Nanobody mutations at the surface of a YdhG-like protein

The target is a YdhG-like domain-containing protein from an unclassified Marinomonas: MQALTSSLMLQDYLEKLPIHVKDDFEEIVSLMSLIAPDATLSLKSGMPLFEIDHEGLFGLAARSGYLSLYIPDSELLSHFEERLQPAQMGSDCFHFENLDKMNLNVIAELLSRVKSDLVHKIQHKKIDLH

The starting binder is a nanobody of 118 residues: EVQLQESGGGLVQAGGSLRLSCAASGSIIRKSENGWYRQAPGKQREVVAVILARGRTLYVDSVKGRFTISRDNAKNTVYLQMNSLKPEDTAVYYCNVNLLNSGGRNEWGKGTLVTVSS

Computed backbone of the complex, before any changes:
Amino acid sequence: MQALTSSLMLQDYLEKLPIHVKDDFEEIVSLMSLIAPDATLSLKSGMPLFEIDHEGLFGLAARSGYLSLYIPDSELLSHFEERLQPAQMGSDCFHFENLDKMNLNVIAELLSRVKSDLVHKIQHKKIDLH
Amino acid sequence: EVQLQESGGGLVQAGGSLRLSCAASGSIIRKSENGWYRQAPGKQREVVAVILARGRTLYVDSVKGRFTISRDNAKNTVYLQMNSLKPEDTAVYYCNVNLLNSGGRNEWGKGTLVTVSS
């Protein structure tokens, strides 16, 4: 019940993306999926969120006129602040209006680091439980 | 449903080249985005290269300048040109397609073995 309801809500969210951020949203979500192909995508806290073993990896929210990319690892995100210009930085996210103004290689590097760190954390957790 | 078939793997000497192909069967209804991945024995599967819907390409640092991902949309095929191969490139190589408008599902190929001898 919960999983089916979440899947329908996610499809509805994706169908209703604002037109002027839709292409950029889809490109970033596809990059996220390609970097973390073992992750699941669901609607959590009102936005699409990627997870591995129920741990949050990264999320993307479509806003009016911009996108918000969420990284739960705020310390790791802070190391990318200068390289993410001209994005507006938050503590656990950054915001951008146009992907063409962003350095996609830097975004891909950030996402890859986030995925690598989480997978490493999960594997150590599983080893400890045995 | 999309089915993926990799080809072009094999045994090659260090410094050599291989071209991997990934043919997709079935209809791709909307934009698709593709990736090549590899898994060495005892290692986790890692991304090698991706090509996005707008044609942007991204590579893991260890293959930059040596590998090239490309796509022929008319043939529904994605390629990975691998040059200057090293023994550490030895792995099973997988292609993947992301079907965003089908719930973001990833479809995987069965893999093709690349062995680089020293």

The site is mostly helical. Target residues D23, D24, E26, E27 and D100 supply negative charge, S30 and S33 offer hydroxyl groups, and L31, L34, P37 and L104 provide nonpolar surface. The starting binder meets them with all three of its binding loops (CDR1, CDR2 and CDR3) and with framework residues Y37 and W108. Numbering is sequential along each chain and follows no antibody scheme.

Every effect described here rests on how a structure prediction model scores the interface, so structures and outcomes alike are computed, not measured. Each variant is made from the running best, initially the starting binder, and compared with it. All mutations are in the binder.

1. What does G104F/N106Q do in CDR3? Prediction: The pair improves binding. Binder G104 only grazes target S33, whereas F104 lays its ring against target L14, V29 and S30. Binder Q106 keeps the packing on target P37, but its hydrogen bond moves from the backbone of P37 to that of S33. Burial of the ring plausibly helps, though this variant cannot separate the two mutations. Both are carried forward.

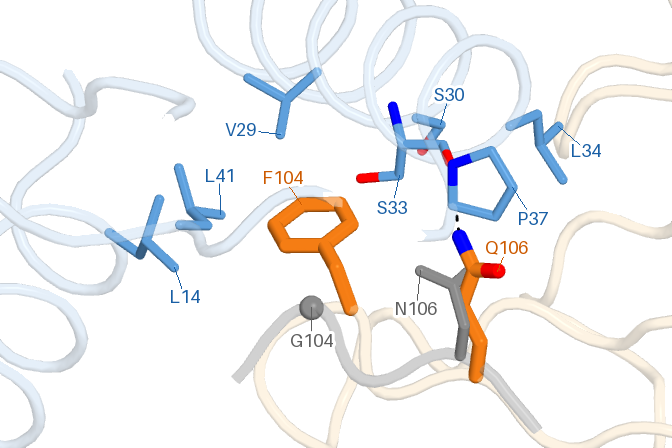
G104F/N106Q near target L14, V29, S30, S33 and P37, with old side chains in gray, new ones in orange and target residues in blue. Throughout, dashed lines are the polar contacts of just the one model drawn; a bond that most other predictions lack is treated as absent in the text.

2. How does N96T, at the base of CDR3, fare? Prediction: The variant is expected to be a much weaker binder. Binder N96 has only marginal contact with target L34, yet with threonine the model finds no reliable placement for the nanobody. The contacts do not explain this, although a branched side chain might disturb the base of the loop. N96 stays.

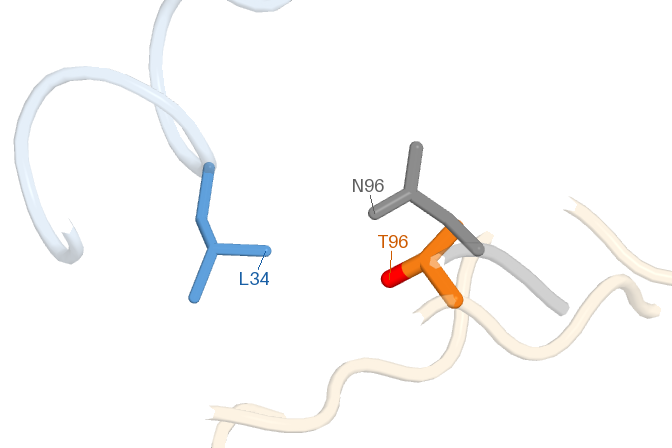
N96T beside target L34.

3. What follows from L58W in CDR2? Prediction: Computed affinity increases greatly. The leucine rests on target L31, L104 and N105, while the tryptophan keeps N105 and reaches I35, A108 and S112. Its broad ring may cover this helical surface better in the present design. The variant becomes the running best.

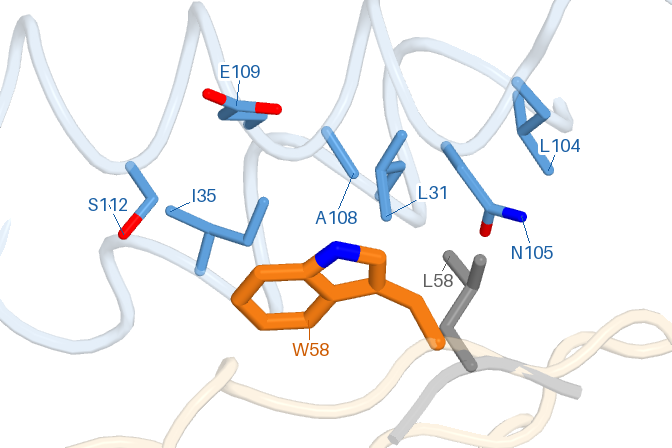
L58W among target L31, I35, L104, N105, A108 and S112.

4. Does the reversal Q106N matter? Prediction: Expected affinity is about the same. Binder N106 keeps the hydrogen bond to the backbone of target S33 and adds one to its side chain, but gives up packing on target P37. Either amide seems adequate, which points to F104 as the likelier source of the gain in variant 1. Q106 is retained.

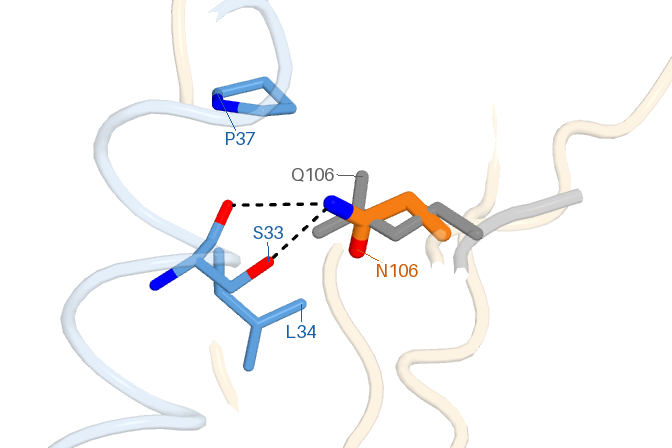
Q106N with target S33, L34 and P37.

5. What about Q106R at the same position? Prediction: The variant is inferior by the score. Arginine still lies against target P37 and exchanges the bond to the S33 backbone for bonds to the S33 side chain and P37 backbone. Elsewhere, binder K31 loses its salt bridge to target E26, and binder F104 leaves target S30. The long, charged side chain may fit less easily than either amide, but the cause is uncertain, since variant 4 loses the same bridge without penalty. Q106 stays.

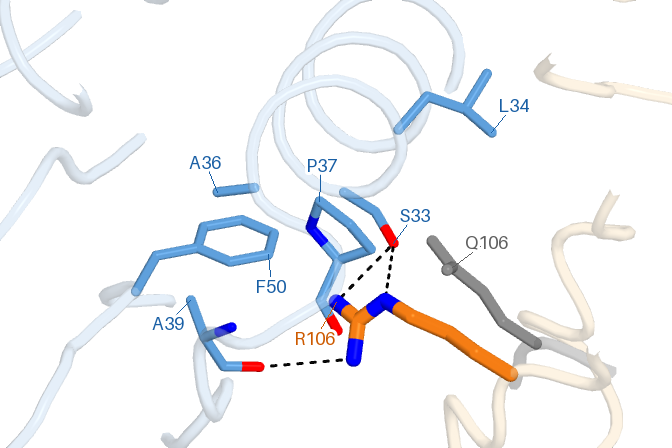
Q106R near target S33, L34, A36 and P37.

6. What is the effect of G35Y in CDR1? Prediction: It severely impairs modelled binding. Binder G35 lies just within reach of target L34, and the tyrosine variant yields no dependable complex. Glycine has no side chain, so a reasonable inference is that there is too little room here for a ring. The mutation is dropped.

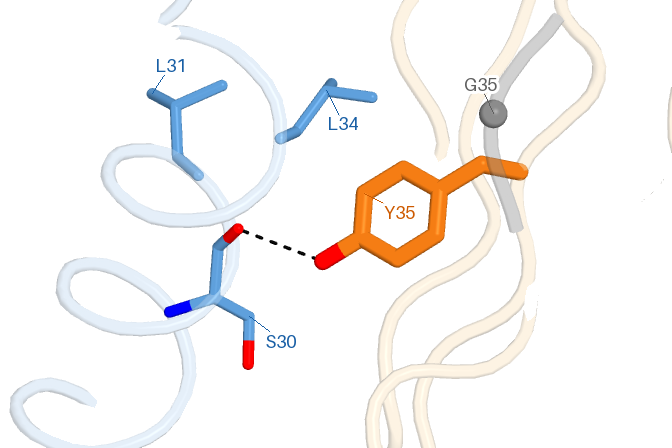
G35Y with target S30, L31 and L34.

7. How does N98L in CDR3 compare? Prediction: A stronger binder is expected. In the running best, binder N98 sits against target L34, and leucine extends that contact to S30 and S33. Being similar in size but nonpolar, it probably covers the helix without the cost of burying an amide. N98L joins the running best.

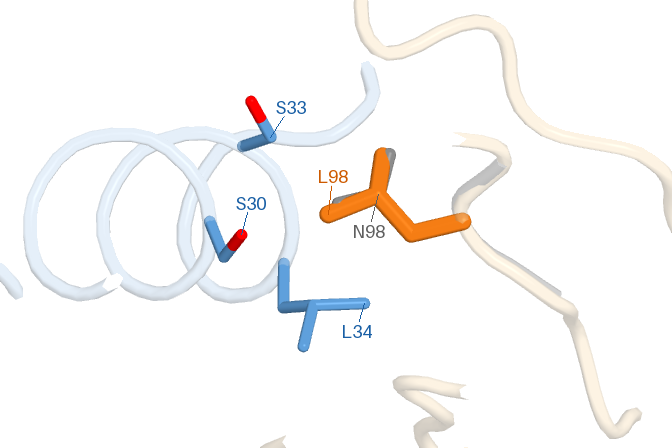
N98L beside target S30, S33 and L34.

8. What happens with L52E in CDR2? Prediction: Computed affinity decreases sharply. Binder L52 nestles against target E27 and S30, whereas the glutamate variant cannot be placed with confidence. Repulsion from target E27 and the loss of nonpolar packing are both plausible causes. L52 is kept.

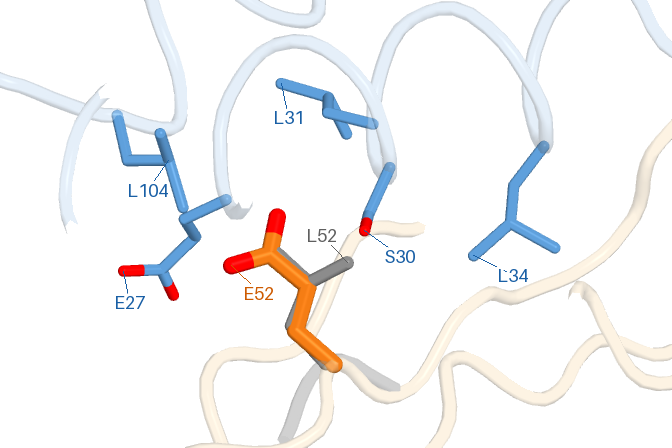
L52E laid onto the earlier design's pose, with target E27, S30, L31, L34 and L104.

9. What does R54K/L100Q do across CDR2 and CDR3? Prediction: The variant is level with the running best by the score. Binder R54 packs against target D23 and E27 and forms salt bridges with D24, E27 and D100, while lysine only skims D23 and E27. Binder position 100 hardly meets target E26 and S30 with either side chain. The lost bridges may be worth little because water competes for the charges, though the two mutations could also offset each other. Neither is adopted.

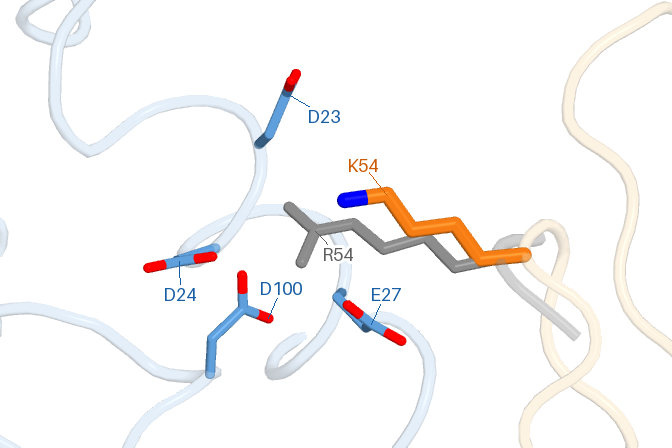
R54K near target D23, D24, E27 and D100.

10. Does I51Y in CDR2 change anything? Prediction: Modelled binding is essentially unaffected. Binder I51 brushes target L34, and tyrosine makes no consistent contact with the target. The side chain probably points away from the interface. I51 remains.

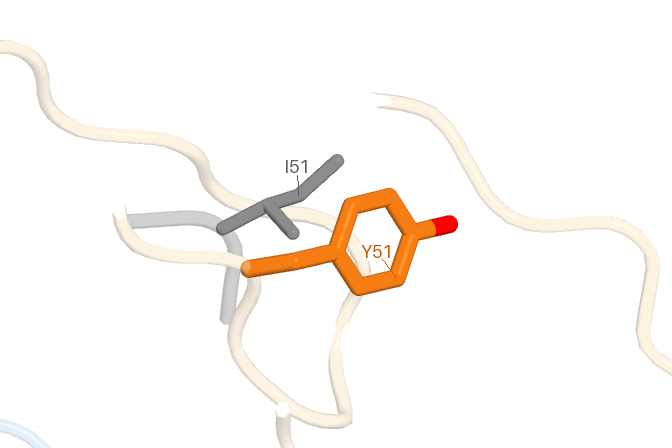
I51Y, with no target residue close enough to be drawn.

11. How does N34Y in CDR1 fare? Prediction: An equally strong binder is expected, or nearly so. Both side chains make only glancing contact with target L34, so the larger ring appears to add no useful surface. The running best is unchanged.

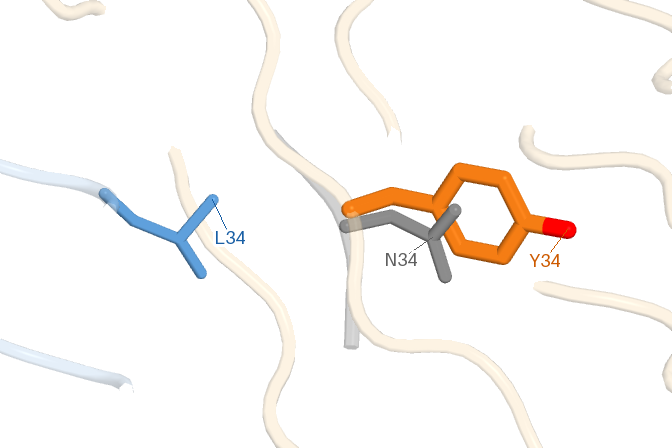
N34Y beside target L34.

12. What comes of N34I/N96G, in CDR1 and CDR3? Prediction: Computed affinity holds roughly steady. Binder position 34 stays at the fringe of target L34, and binder G96 loses the faint contact that asparagine has there. Other contacts also lapse, including the hydrogen bond from binder E33 to target S30. The asparagine at 96 thus seems dispensable, at least alongside N34I, which suggests that variant 2 suffers from something particular to threonine. Neither mutation is kept.

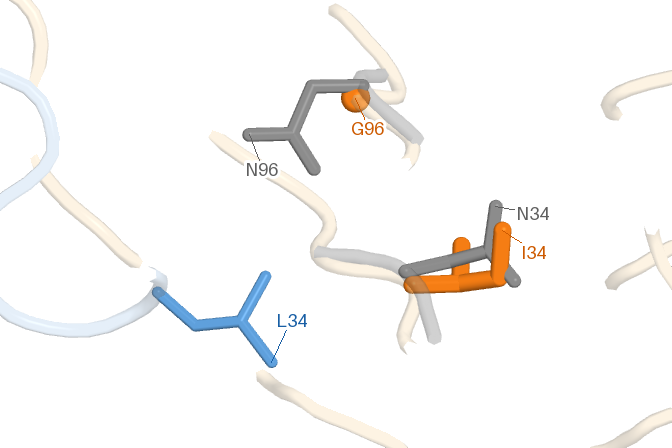
N34I/N96G with target L34.

13. What is the effect of T57V in CDR2? Prediction: The score shows no real difference. Valine replaces a hydroxyl with a methyl group, and both residues scarcely reach target N105. Polarity at this peripheral position seems to matter little. T57 stays.

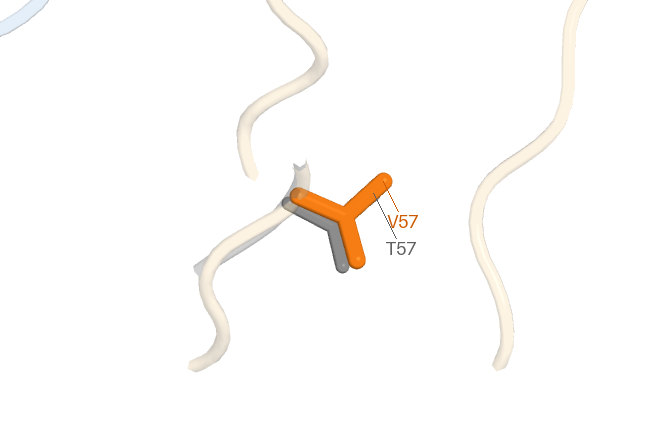
T57V, with no target residue near enough to show.

14. What does G35Q do in CDR1? Prediction: The variant is far inferior by the score. Glutamine makes fuller contact with target L34 than glycine does, but binder L52 parts from target S30, and binder W58 from target I35 and S112. Together with G35Y, this suggests that bulk here pries the surfaces apart, so one new contact can cost others. G35 is retained.

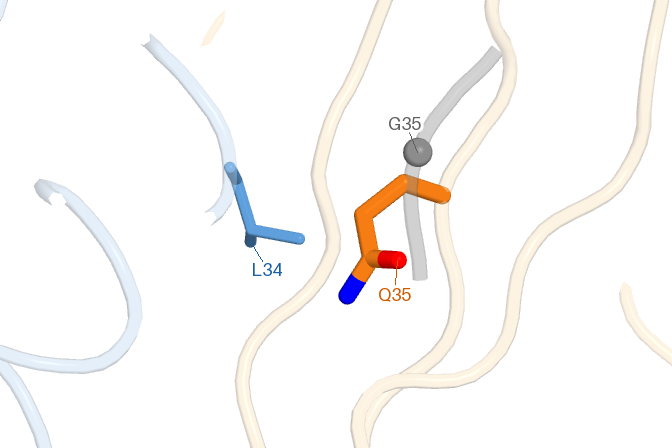
G35Q beside target L34.

15. What follows from E33A in CDR1? Prediction: Modelled binding improves. Alanine gives up the hydrogen bond to target S30 and only grazes S30 and L34. Meanwhile, binder A53 and R54 gain backbone hydrogen bonds to target E27, as R54 loses its salt bridge to that residue. Removing a negative charge near an acidic surface may let CDR2 settle more favorably. E33A is carried forward.

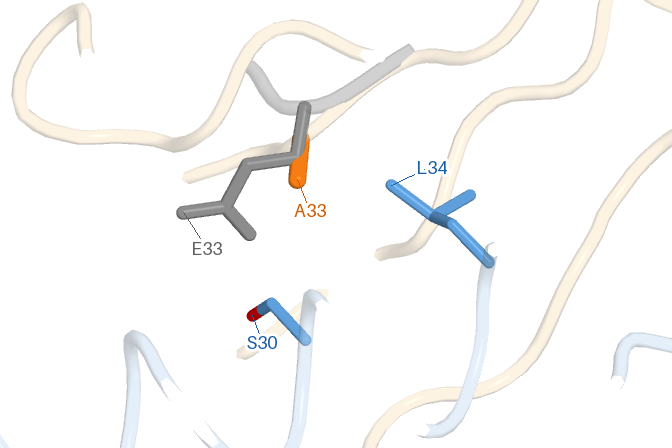
E33A with target S30 and L34.

16. How does N34P in CDR1 compare? Prediction: A much weaker binder is expected. Contact with target L34 is minimal before and after, but binder W58 comes away from target I35 and N105. Since tyrosine is tolerated here, as is isoleucine alongside N96G, the likely problem is the backbone: proline restricts its shape and removes a hydrogen bond donor. N34 stays.

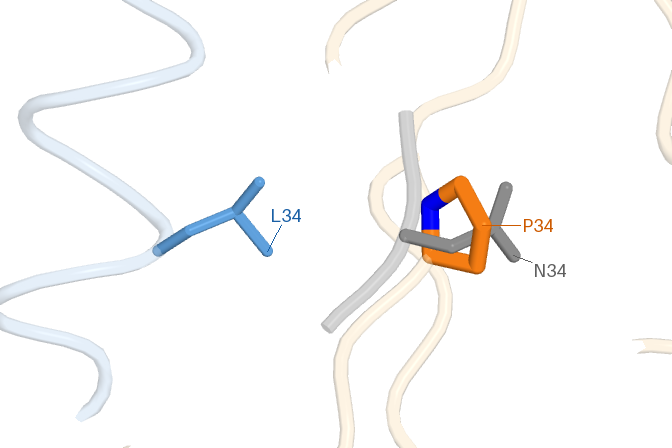
N34P beside target L34.

17. What happens with L52N in CDR2? Prediction: Computed affinity decreases. Leucine spans target E27, S30 and L31, whereas asparagine engages only E27, through packing and a hydrogen bond. The backbone bonds from binder A53 and R54 to target E27 also disappear. As with L52E, a polar group seems a poor substitute for nonpolar packing here. The mutation is dropped.

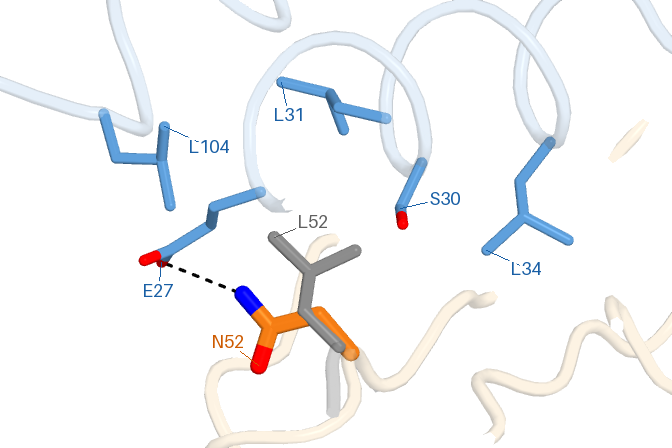
L52N among target E27, S30, L31, L34 and L104.

18. Does the reversal W58L matter? Prediction: The two designs are comparable by the score. Leucine trades the tryptophan's contacts with target I35 and A108 for L31 and L104, keeping N105. The contacts do not explain why the large advantage in variant 3 is absent. N98L and E33A, adopted since then, may make the interface less dependent on this position. W58 is kept.

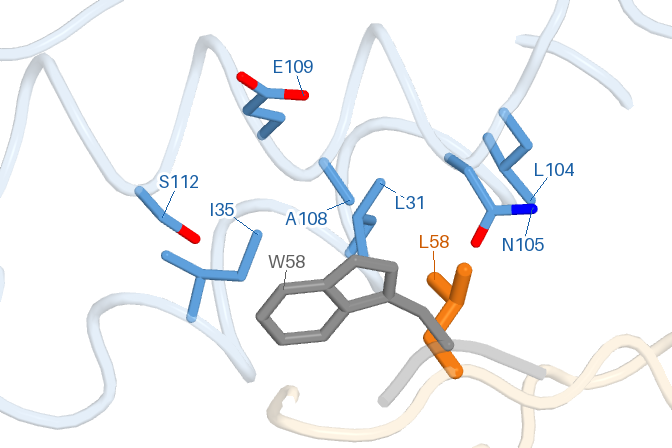
W58L among target L31, I35, L104, N105 and A108.

The best design overall is variant 15, which carries E33A/L58W/N98L/G104F/N106Q. Its interface is modelled with confidence, and it is predicted to bind far more strongly than the starting nanobody.

Final sequence: EVQLQESGGGLVQAGGSLRLSCAASGSIIRKSANGWYRQAPGKQREVVAVILARGRTWYVDSVKGRFTISRDNAKNTVYLQMNSLKPEDTAVYYCNVLLLNSGFRQEWGKGTLVTVSS

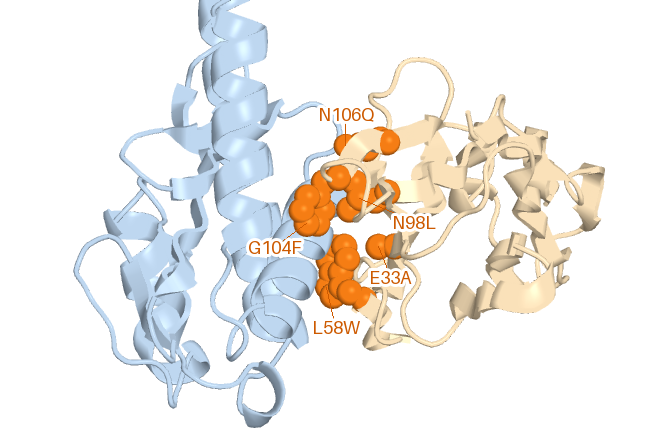
The whole final complex, with the target in pale blue, the binder in pale orange and the side chains that differ from the start as orange spheres.

Against this target, the predictions favor nonpolar side chains that lie along the helices. Binder L52 covers target E27, S30 and L31, binder L98 covers target S30, S33 and L34, and binder F104 reaches target L14, E26 and V29. Binder position 58 suits a hydrophobic residue near target N105, with tryptophan's advantage over leucine depending on the rest of the design. Binder Y37, V50 and W108 complete the contact around target L34 and P37, although no variant tests them.

Around that packing, the favored design meets target E26 with binder K31 and target E27 and D100 with binder R56, while the CDR2 backbone also bonds to E27. The predictions prefer alanine to glutamate at binder position 33, an amide to arginine at 106, and glycine at 35. They argue against bulk at 35, proline at 34, threonine at 96, and a polar or especially an acidic side chain at 52.